The target is a DUF4286 domain-containing protein from Bacteroidota.

Target sequence: MIIYNVTIQVDWSIHEDWLQWMNSVHIPETLNTGMFTHHRLVRLLEVEETDGPTYAVQYFTPTVFNYHQFKDNFSGYIRQKEIENWGDKMISFATVMQVVDEV

Starting nanobody, numbered sequentially along the chain: QVQLQESGGGLVQPGGSLRLSCTASESISSDSIVGWYRQISGKERELVARIFLGVDRTDYSDSVKGRFTITRDNTKNTVYLQMNSLKRGDTAVYYCNAKWVTPIGLYDIWGQGTQVTVSS

Co-folded model of the target and the binder:
Amino acid sequence: MIIYNVTIQVDWSIHEDWLQWMNSVHIPETLNTGMFTHHRLVRLLEVEETDGPTYAVQYFTPTVFNYHQFKDNFSGYIRQKEIENWGDKMISFATVMQVVDEV
Amino acid sequence: QVQLQESGGGLVQPGGSLRLSCTASESISSDSIVGWYRQISGKERELVARIFLGVDRTDYSDSVKGRFTITRDNTKNTVYLQMNSLKRGDTAVYYCNAKWVTPIGLYDIWGQGTQVTVSS
């Protein structure tokens, strides 16, 4: 199981609108690529929030091949739309992870 | 701590050109947003140009489009602002900014600024 984890810092001025957009537009669009089976959206606790909250969205897929297909064919387009909507008020960092154990 | 150093400011005549440089003291995230801002005396700091390093996208304020160009040299940890066809209204202190996020937080780093004066 592969997790494509995106950590996102969100400016306070866009927070409510961004969260609605994430749930109604961005996450469905990312899932509709067919590369991921499901998602989890979490808010980071115990981090500095002076400039806004920090979230992580995790997209799950069974194969690294699907992740590479997403990276090569969709991630650039998705990032361009993020910038068009939010500019530098949405700042993100991606980490790809493999599940090694779970209960 | 990452530091940003601006250079290339100075006095220039209207219609002239300057090239500003912003050098990071160490390599920064490839997903960073690097921008040039300016503060005209008596006004708030405003965006001039920015580059989204991860996707190589550039944005410009309407007042500088077609005259200013932002570029990067990753081998030198440096971002440039080429300023052509300078006008008296471009007189300001120019600041470099870099922003990125990691799993442990946001980094939002500013340089000290460099003065650009357009005067005959």

Nothing here has been measured; the structures and outcomes all come from computational prediction.

If the binder takes on D31→E + F52→Y + G54→V, its engagement with the target is predicted to improve. In CDR1, D31 only grazes target S92 and F93. One carbon longer, E31 forms a salt bridge with target R79, lies against F93 and hydrogen-bonds to the backbone of F93 and A94. In CDR2, Y52 keeps the phenylalanine's contacts with target I83 and G87, while V54 brushes R79 where glycine had no steady partner. The glutamate's reach is a plausible source of the gain, though the swaps are not tested separately. All three enter the template, the best design so far.

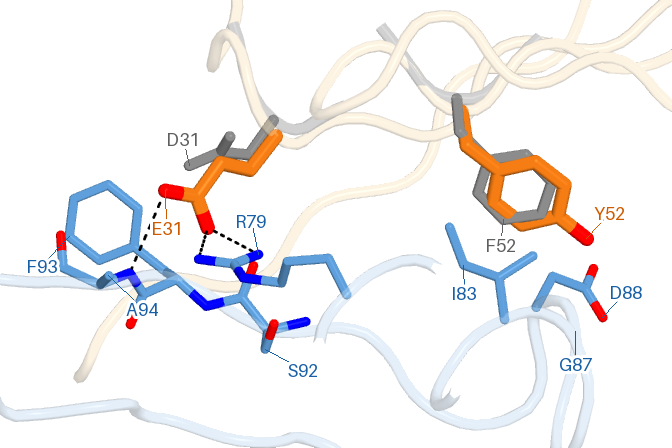
D31→E + F52→Y near target R79, I83, G87 and F93, with old side chains gray, new ones orange and target residues blue. In every panel, a dashed line is a polar contact in that particular model; some don't hold up in repeat predictions, and the text doesn't count them.

The next round scores I33→V + R57→F; the predicted verdict is strongly detrimental. In the template, CDR1's I33 rests on target D88 and I91, and CDR2's R57 lies against the helix residue I83 while pairing with E84. Valine shortens the first side chain, and phenylalanine replaces a flexible cation with a rigid ring. The variant has no reliable pose, so its contacts cannot show which change matters. The template stands.

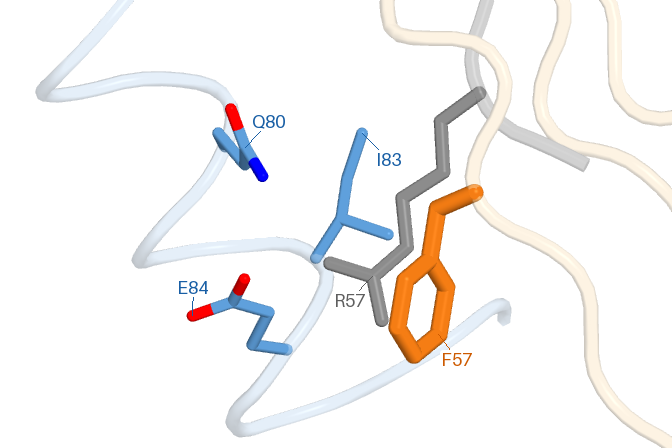
R57→F beside target Q80, I83 and E84.

The V55→L variant is compared with the template, and its predicted binding is worse. In CDR2, V55 sits against Q80 on the target helix, and leucine touches both Q80 and R79. The added contact does not explain the loss; perhaps a compact side chain fits this spot more comfortably. Valine stays.

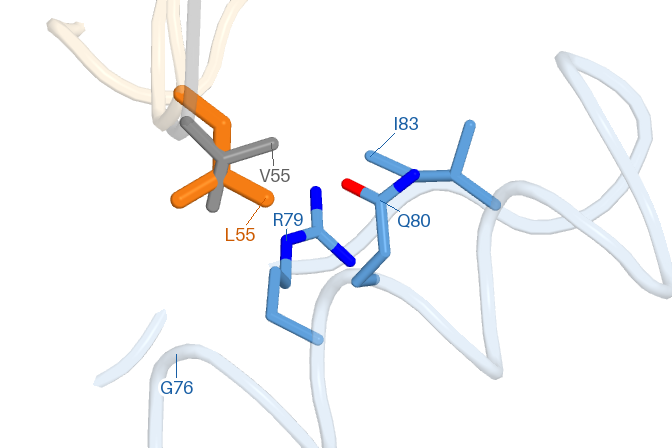
V55→L beside target G76, R79, Q80 and I83.

With V101→L, engagement will likely be enhanced. This CDR3 position faces the target's strands, where valine touches Q9, I91 and S92. Leucine gives up S92 but spreads across T7, I8, Q9, I91 and F93, suggesting that its extra length covers more of this largely nonpolar patch. Elsewhere, binder Y52 gains a hydrogen bond to the backbone of target D88, binder L106 shifts from target Q9 to I91, and binder K99 leaves I91. L101 joins the template.

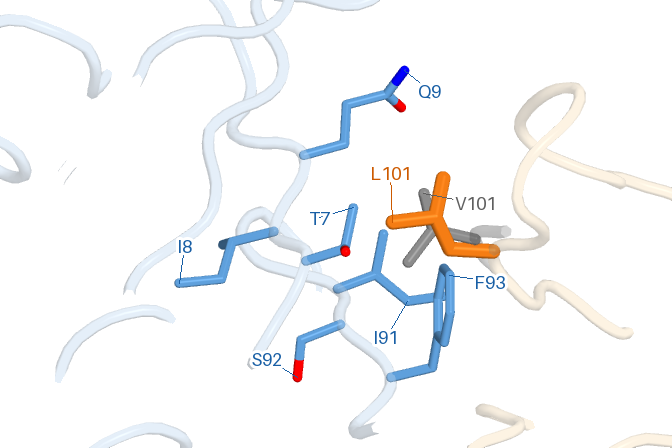
V101→L among target T7, I8, Q9, I91, S92 and F93.

For R57→M + P103→F, the computed verdict is beneficial. M57 keeps the arginine's packing on target Q80 and I83 but loses the salt bridge with E84, so that charge pair appears dispensable. In CDR3, F103 meets target F93 just as proline did. An aromatic ring may suit F93 better, and methionine may be easier to bury against I83, but neither swap can be credited alone. Both are carried forward.

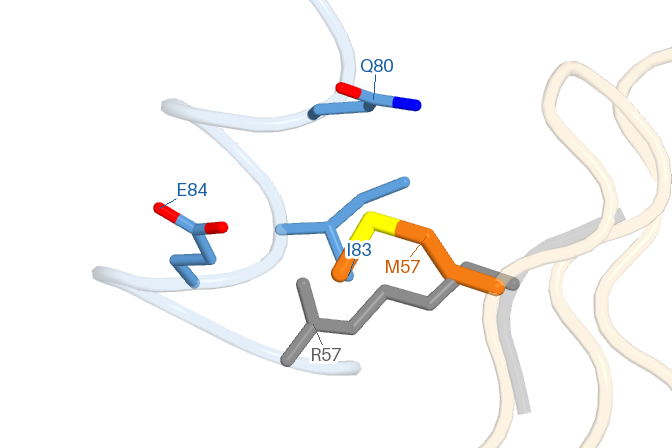
R57→M beside target Q80, I83 and E84.

Set against the template, R50→Y + Y52→N is predicted to bind far worse. Both CDR2 positions address the target loop around D88. Y50 touches G87 and D88 but cannot replace the arginine's salt bridge. N52 retains only I83, losing the tyrosine's packing on G87 and D88 and its backbone hydrogen bond. Binder K99 also loses its salt bridge to D88, which probably leaves that carboxylate poorly compensated. Neither swap is kept.

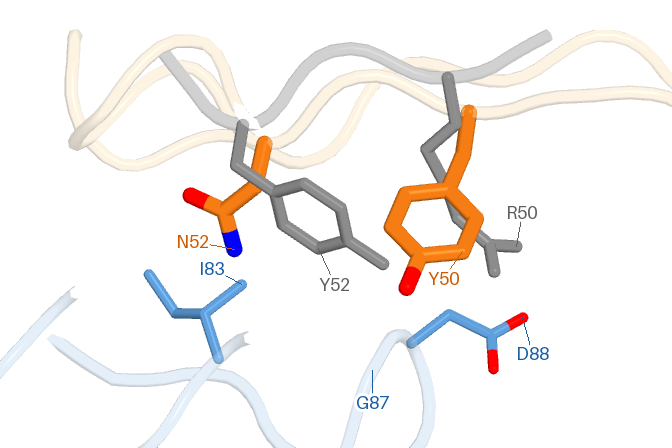
R50→Y + Y52→N around target I83, G87 and D88.

If the binder takes on T102→S, its engagement will likely be preserved. Threonine and serine both merely skim target F93, so the missing methyl group seems to contribute little at this CDR3 position. With no clear gain, the template keeps T102.

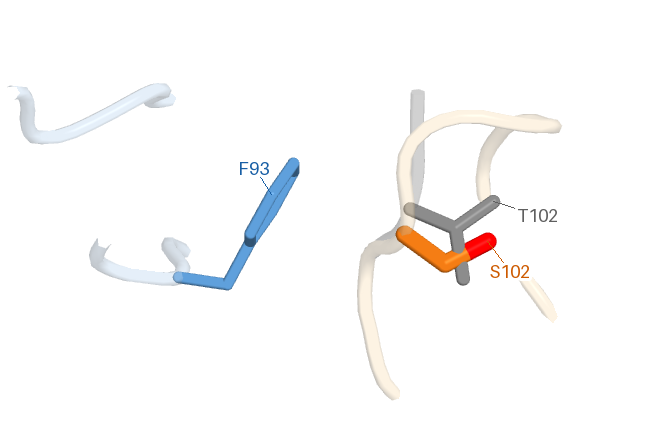
T102→S next to target F93.

Scoring V55→S + L106→V gives a strongly detrimental prediction. S55 loses the valine's contact with target Q80 and only grazes I83. In CDR3, V106 no longer rests on target I91 and just brushes Q9. The effects spread: binder I33 also leaves I91, and although K99 now touches that residue, it loses its salt bridge to D88. Trimming two hydrophobic side chains plausibly loosens the fit on both helix and strand. The template is unchanged.

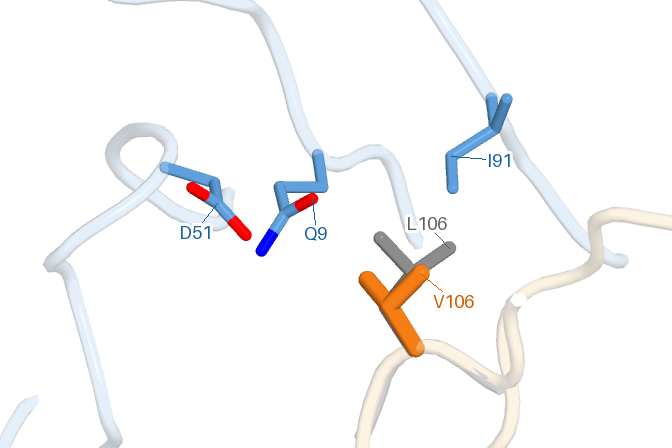
L106→V near target Q9, D51 and I91.

The I33→Q + F103→Y variant is predicted to bind about as well as the template. Q33 keeps the packing on target D88 and I91 and adds a hydrogen bond to the M90 backbone. Y103 stays on target F93 and hydrogen-bonds to T95. Meanwhile, binder Y52 stops packing on D88 and the K99 salt bridge disappears. Gains and losses may cancel, especially as new hydrogen bonds must repay the cost of displacing water. I33 and F103 remain.

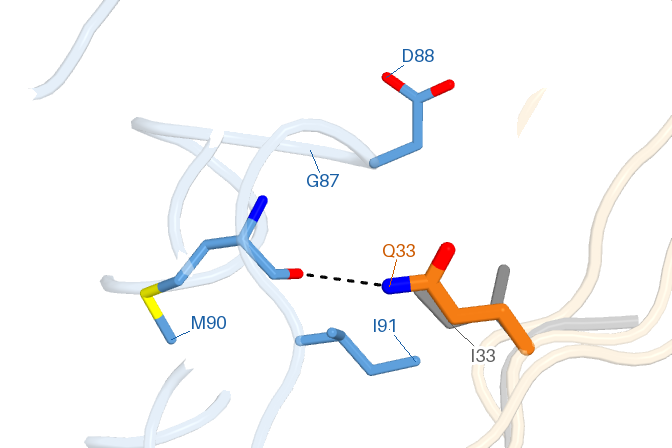
I33→Q beside target G87, D88, M90 and I91.

With R50→L + Y52→K, engagement is expected to be severely impaired. L50 touches target I83, G87 and D88 but offers the aspartate no countercharge. K52 abandons the tyrosine's contacts and forms a salt bridge with target E82, close to the like-charged R79. Binder V54 and V55 lose their hold on the helix, and E31 loses its bond to target A94. New contacts to D88 from binder Y37 and K99 apparently do not make up for this, and the template stands.

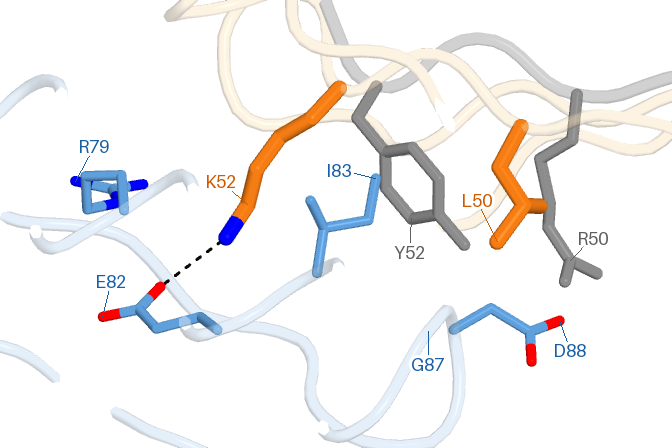
R50→L + Y52→K among target R79, E82, I83, G87 and D88.

For I33→V + T102→G, the predicted verdict is detrimental. V33 still touches target D88 but falls short of I91, while G102 skims F93 as threonine did. Binder E31 and Y52 lose their hydrogen bonds to the backbone of target A94 and D88, respectively. Shorter reach at 33 or a floppier CDR3 could be responsible, and both swaps are dropped. Since V33 permits a pose here, F57 becomes the likelier cause of the second round's larger loss, although the template has changed since.

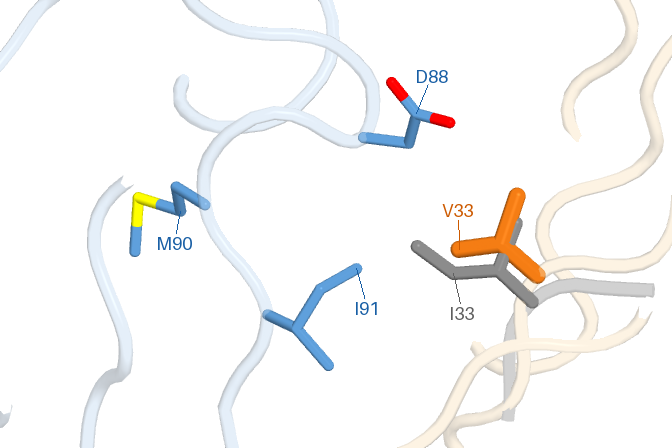
I33→V beside target D88, M90 and I91.

Compared with the template, V55→T + T102→W + F103→I is predicted to bind far worse. T55 extends its contacts from target Q80 to R79 and I83. W102 now lies against target F93, but I103 only grazes F93 and T7, and binder E31 stops packing on F93. The tryptophan may disturb how its neighbours meet that ring, though the contacts do not single out a cause. None of the swaps is kept.

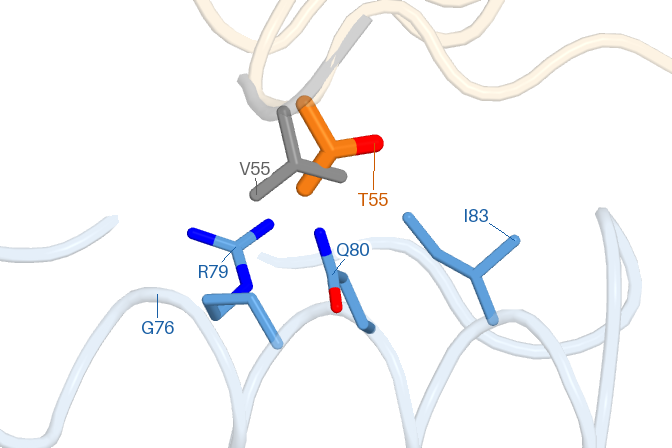
V55→T beside target G76, R79, Q80 and I83.

If the binder takes on Y52→D + T102→V + F103→H, its engagement will likely be badly impaired. No dependable pose emerges, so any explanation rests on the template. Aspartate removes the ring that covers target I83 and G87 and brings a negative charge near D88. Histidine offers target F93 a smaller, more polar partner, and valine alters a position with little contact. The template stays.

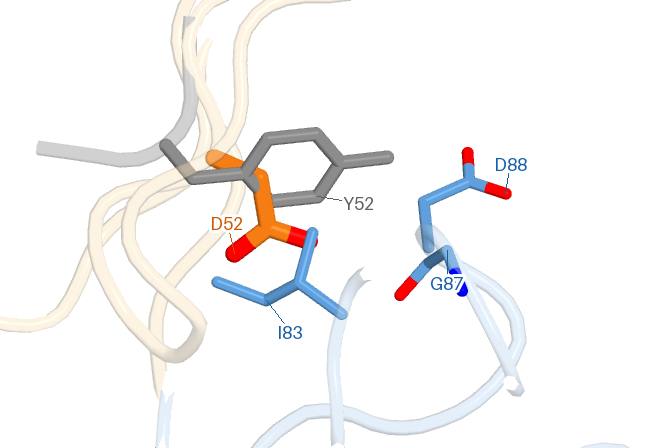
Y52→D, laid onto the template's pose, with target I83, G87 and D88.

The E31→S + V55→L + F103→A variant receives a strongly detrimental prediction. Serine cannot reproduce the glutamate's salt bridge to target R79, alanine removes a ring from target F93, and L55 is already unfavorable alone. The pose is too uncertain to read, but shrinking two of F93's partners at once plausibly adds to the loss. The swaps are discarded.

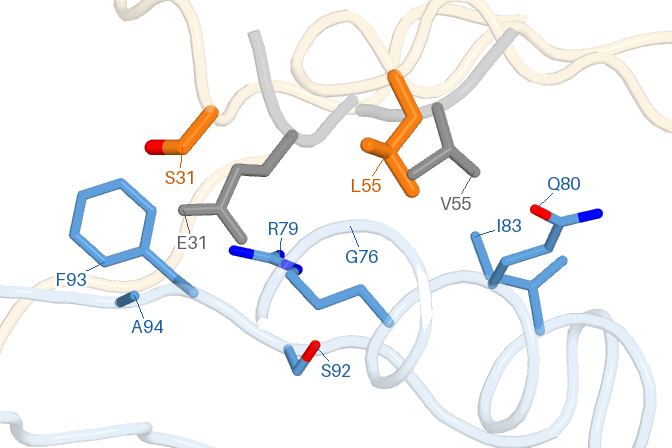
E31→S + V55→L near target R79, Q80, I83, F93 and A94.

Judged against the template, R50→A + Y52→R has far worse predicted binding. Alanine removes a salt bridge to target D88, and arginine replaces the tyrosine that lies over I83 and G87. Without a trustworthy pose, there is no sign that moving the positive charge to 52 can stand in for R50. The template keeps both residues, whose separate contributions remain unresolved.

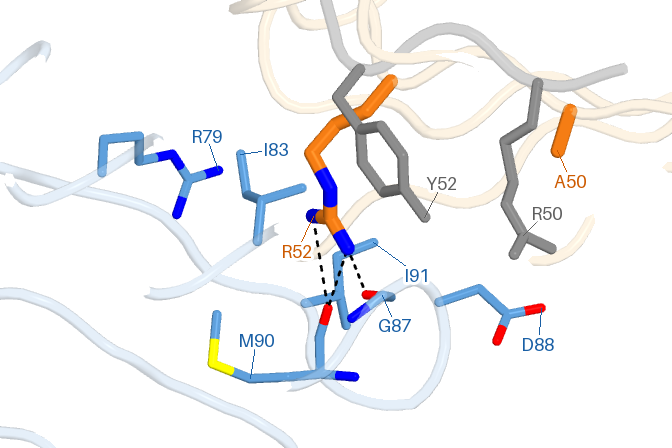
R50→A + Y52→R among target R79, I83, G87, D88 and I91.

With E31→L + Y52→L + L106→S, engagement is expected to fall sharply. The leucine side chains can supply neither E31's salt bridge to target R79 nor the hydrogen bonds that E31 and Y52 make to the target backbone. Serine also withdraws a hydrophobic partner from target I91. Any of these losses could matter, and the complex cannot be modelled with confidence. The template holds.

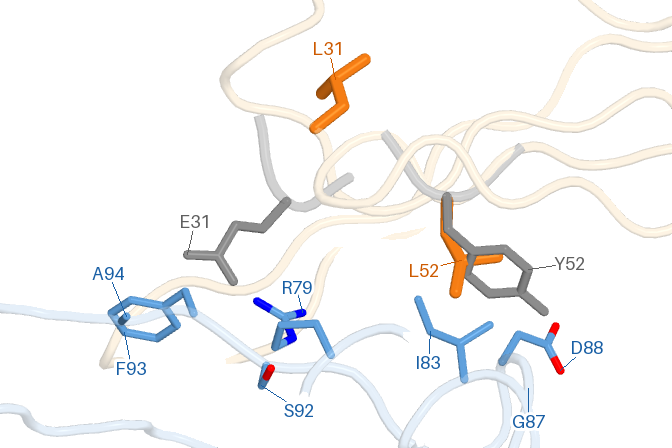
E31→L + Y52→L, laid onto the template's pose, near target R79, I83, D88 and A94.

Scoring E31→L + L101→I + T102→F yields a strongly detrimental prediction. L31 again removes the charge facing target R79. Isoleucine branches closer to the backbone than leucine and may not span the strand patch from target T7 to F93, while F102 adds bulk beside F93. These remain inferences, as no convincing pose is found. Nothing is carried forward.

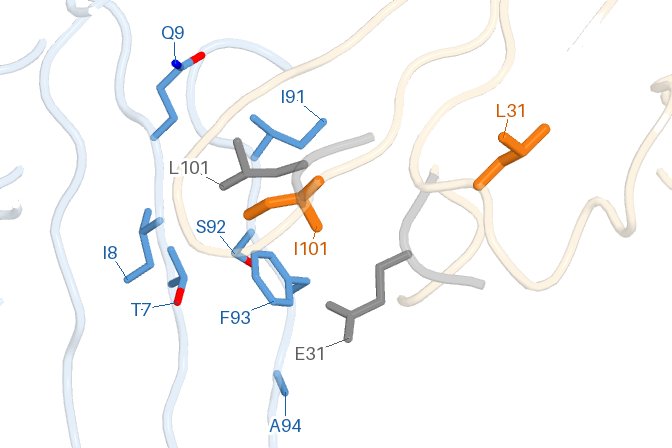
E31→L + L101→I, laid onto the template's pose, near target T7, Q9, R79, I91 and F93.

The V55→G variant, compared with the template, is predicted to bind far worse. Glycine loses the contact with target Q80 and finds no other steady partner, and binder E31 loses its salt bridge to target R79. Valine may therefore steady CDR2 against the helix and help position neighbouring contacts. With leucine also worse alone, a close size match seems to matter, and V55 stays.

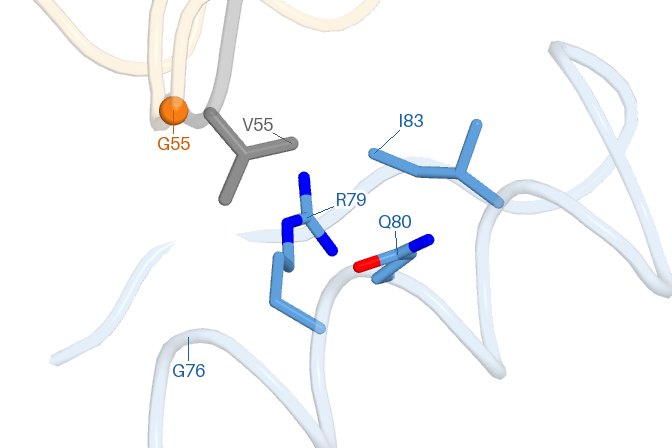
V55→G beside target G76, R79, Q80 and I83.

The best design overall carries D31→E + F52→Y + G54→V + R57→M + V101→L + P103→F. It is predicted to bind far better than the starting nanobody, and its interface is modelled with confidence.

Final sequence: QVQLQESGGGLVQPGGSLRLSCTASESISSESIVGWYRQISGKERELVARIYLVVDMTDYSDSVKGRFTITRDNTKNTVYLQMNSLKRGDTAVYYCNAKWLTFIGLYDIWGQGTQVTVSS

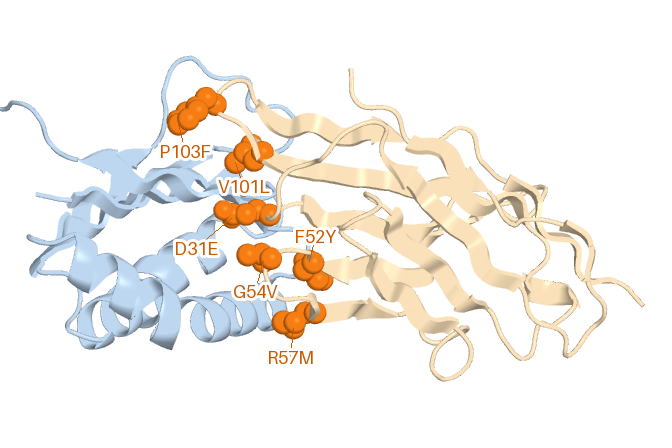
The whole final complex, with the target pale blue, the binder pale orange and the side chains that differ from the start as orange spheres.

The predictions favor a binder that holds the target's strands, helix and D88 loop together. On the strands, they favor leucine at binder 101 across target T7, I8, Q9, I91 and F93, an aromatic ring at 103 against F93, and side chains at 33 and 106 long enough to reach I91. Along the helix, they favor valine at binder 54 and 55 against R79 and Q80, and a flexible methionine at 57 over Q80 and I83. Binder E31 links helix and strand through R79 and the A94 backbone. At the loop, the preferred arrangement is positive charge from binder R50 and K99 facing D88, with Y52 covering I83 and G87 and bonding to the D88 backbone.

Serine at 102, or Q33 together with Y103, is tolerated without predicted gain. The predictions argue against glycine or leucine at 55 and, less specifically because these swaps come in combinations, against a short or nonpolar residue at 31, replacing R50 and Y52, shrinking 106, or placing a ring at 57 or 102. An extra contact or hydrogen bond is not enough by itself to improve predicted binding.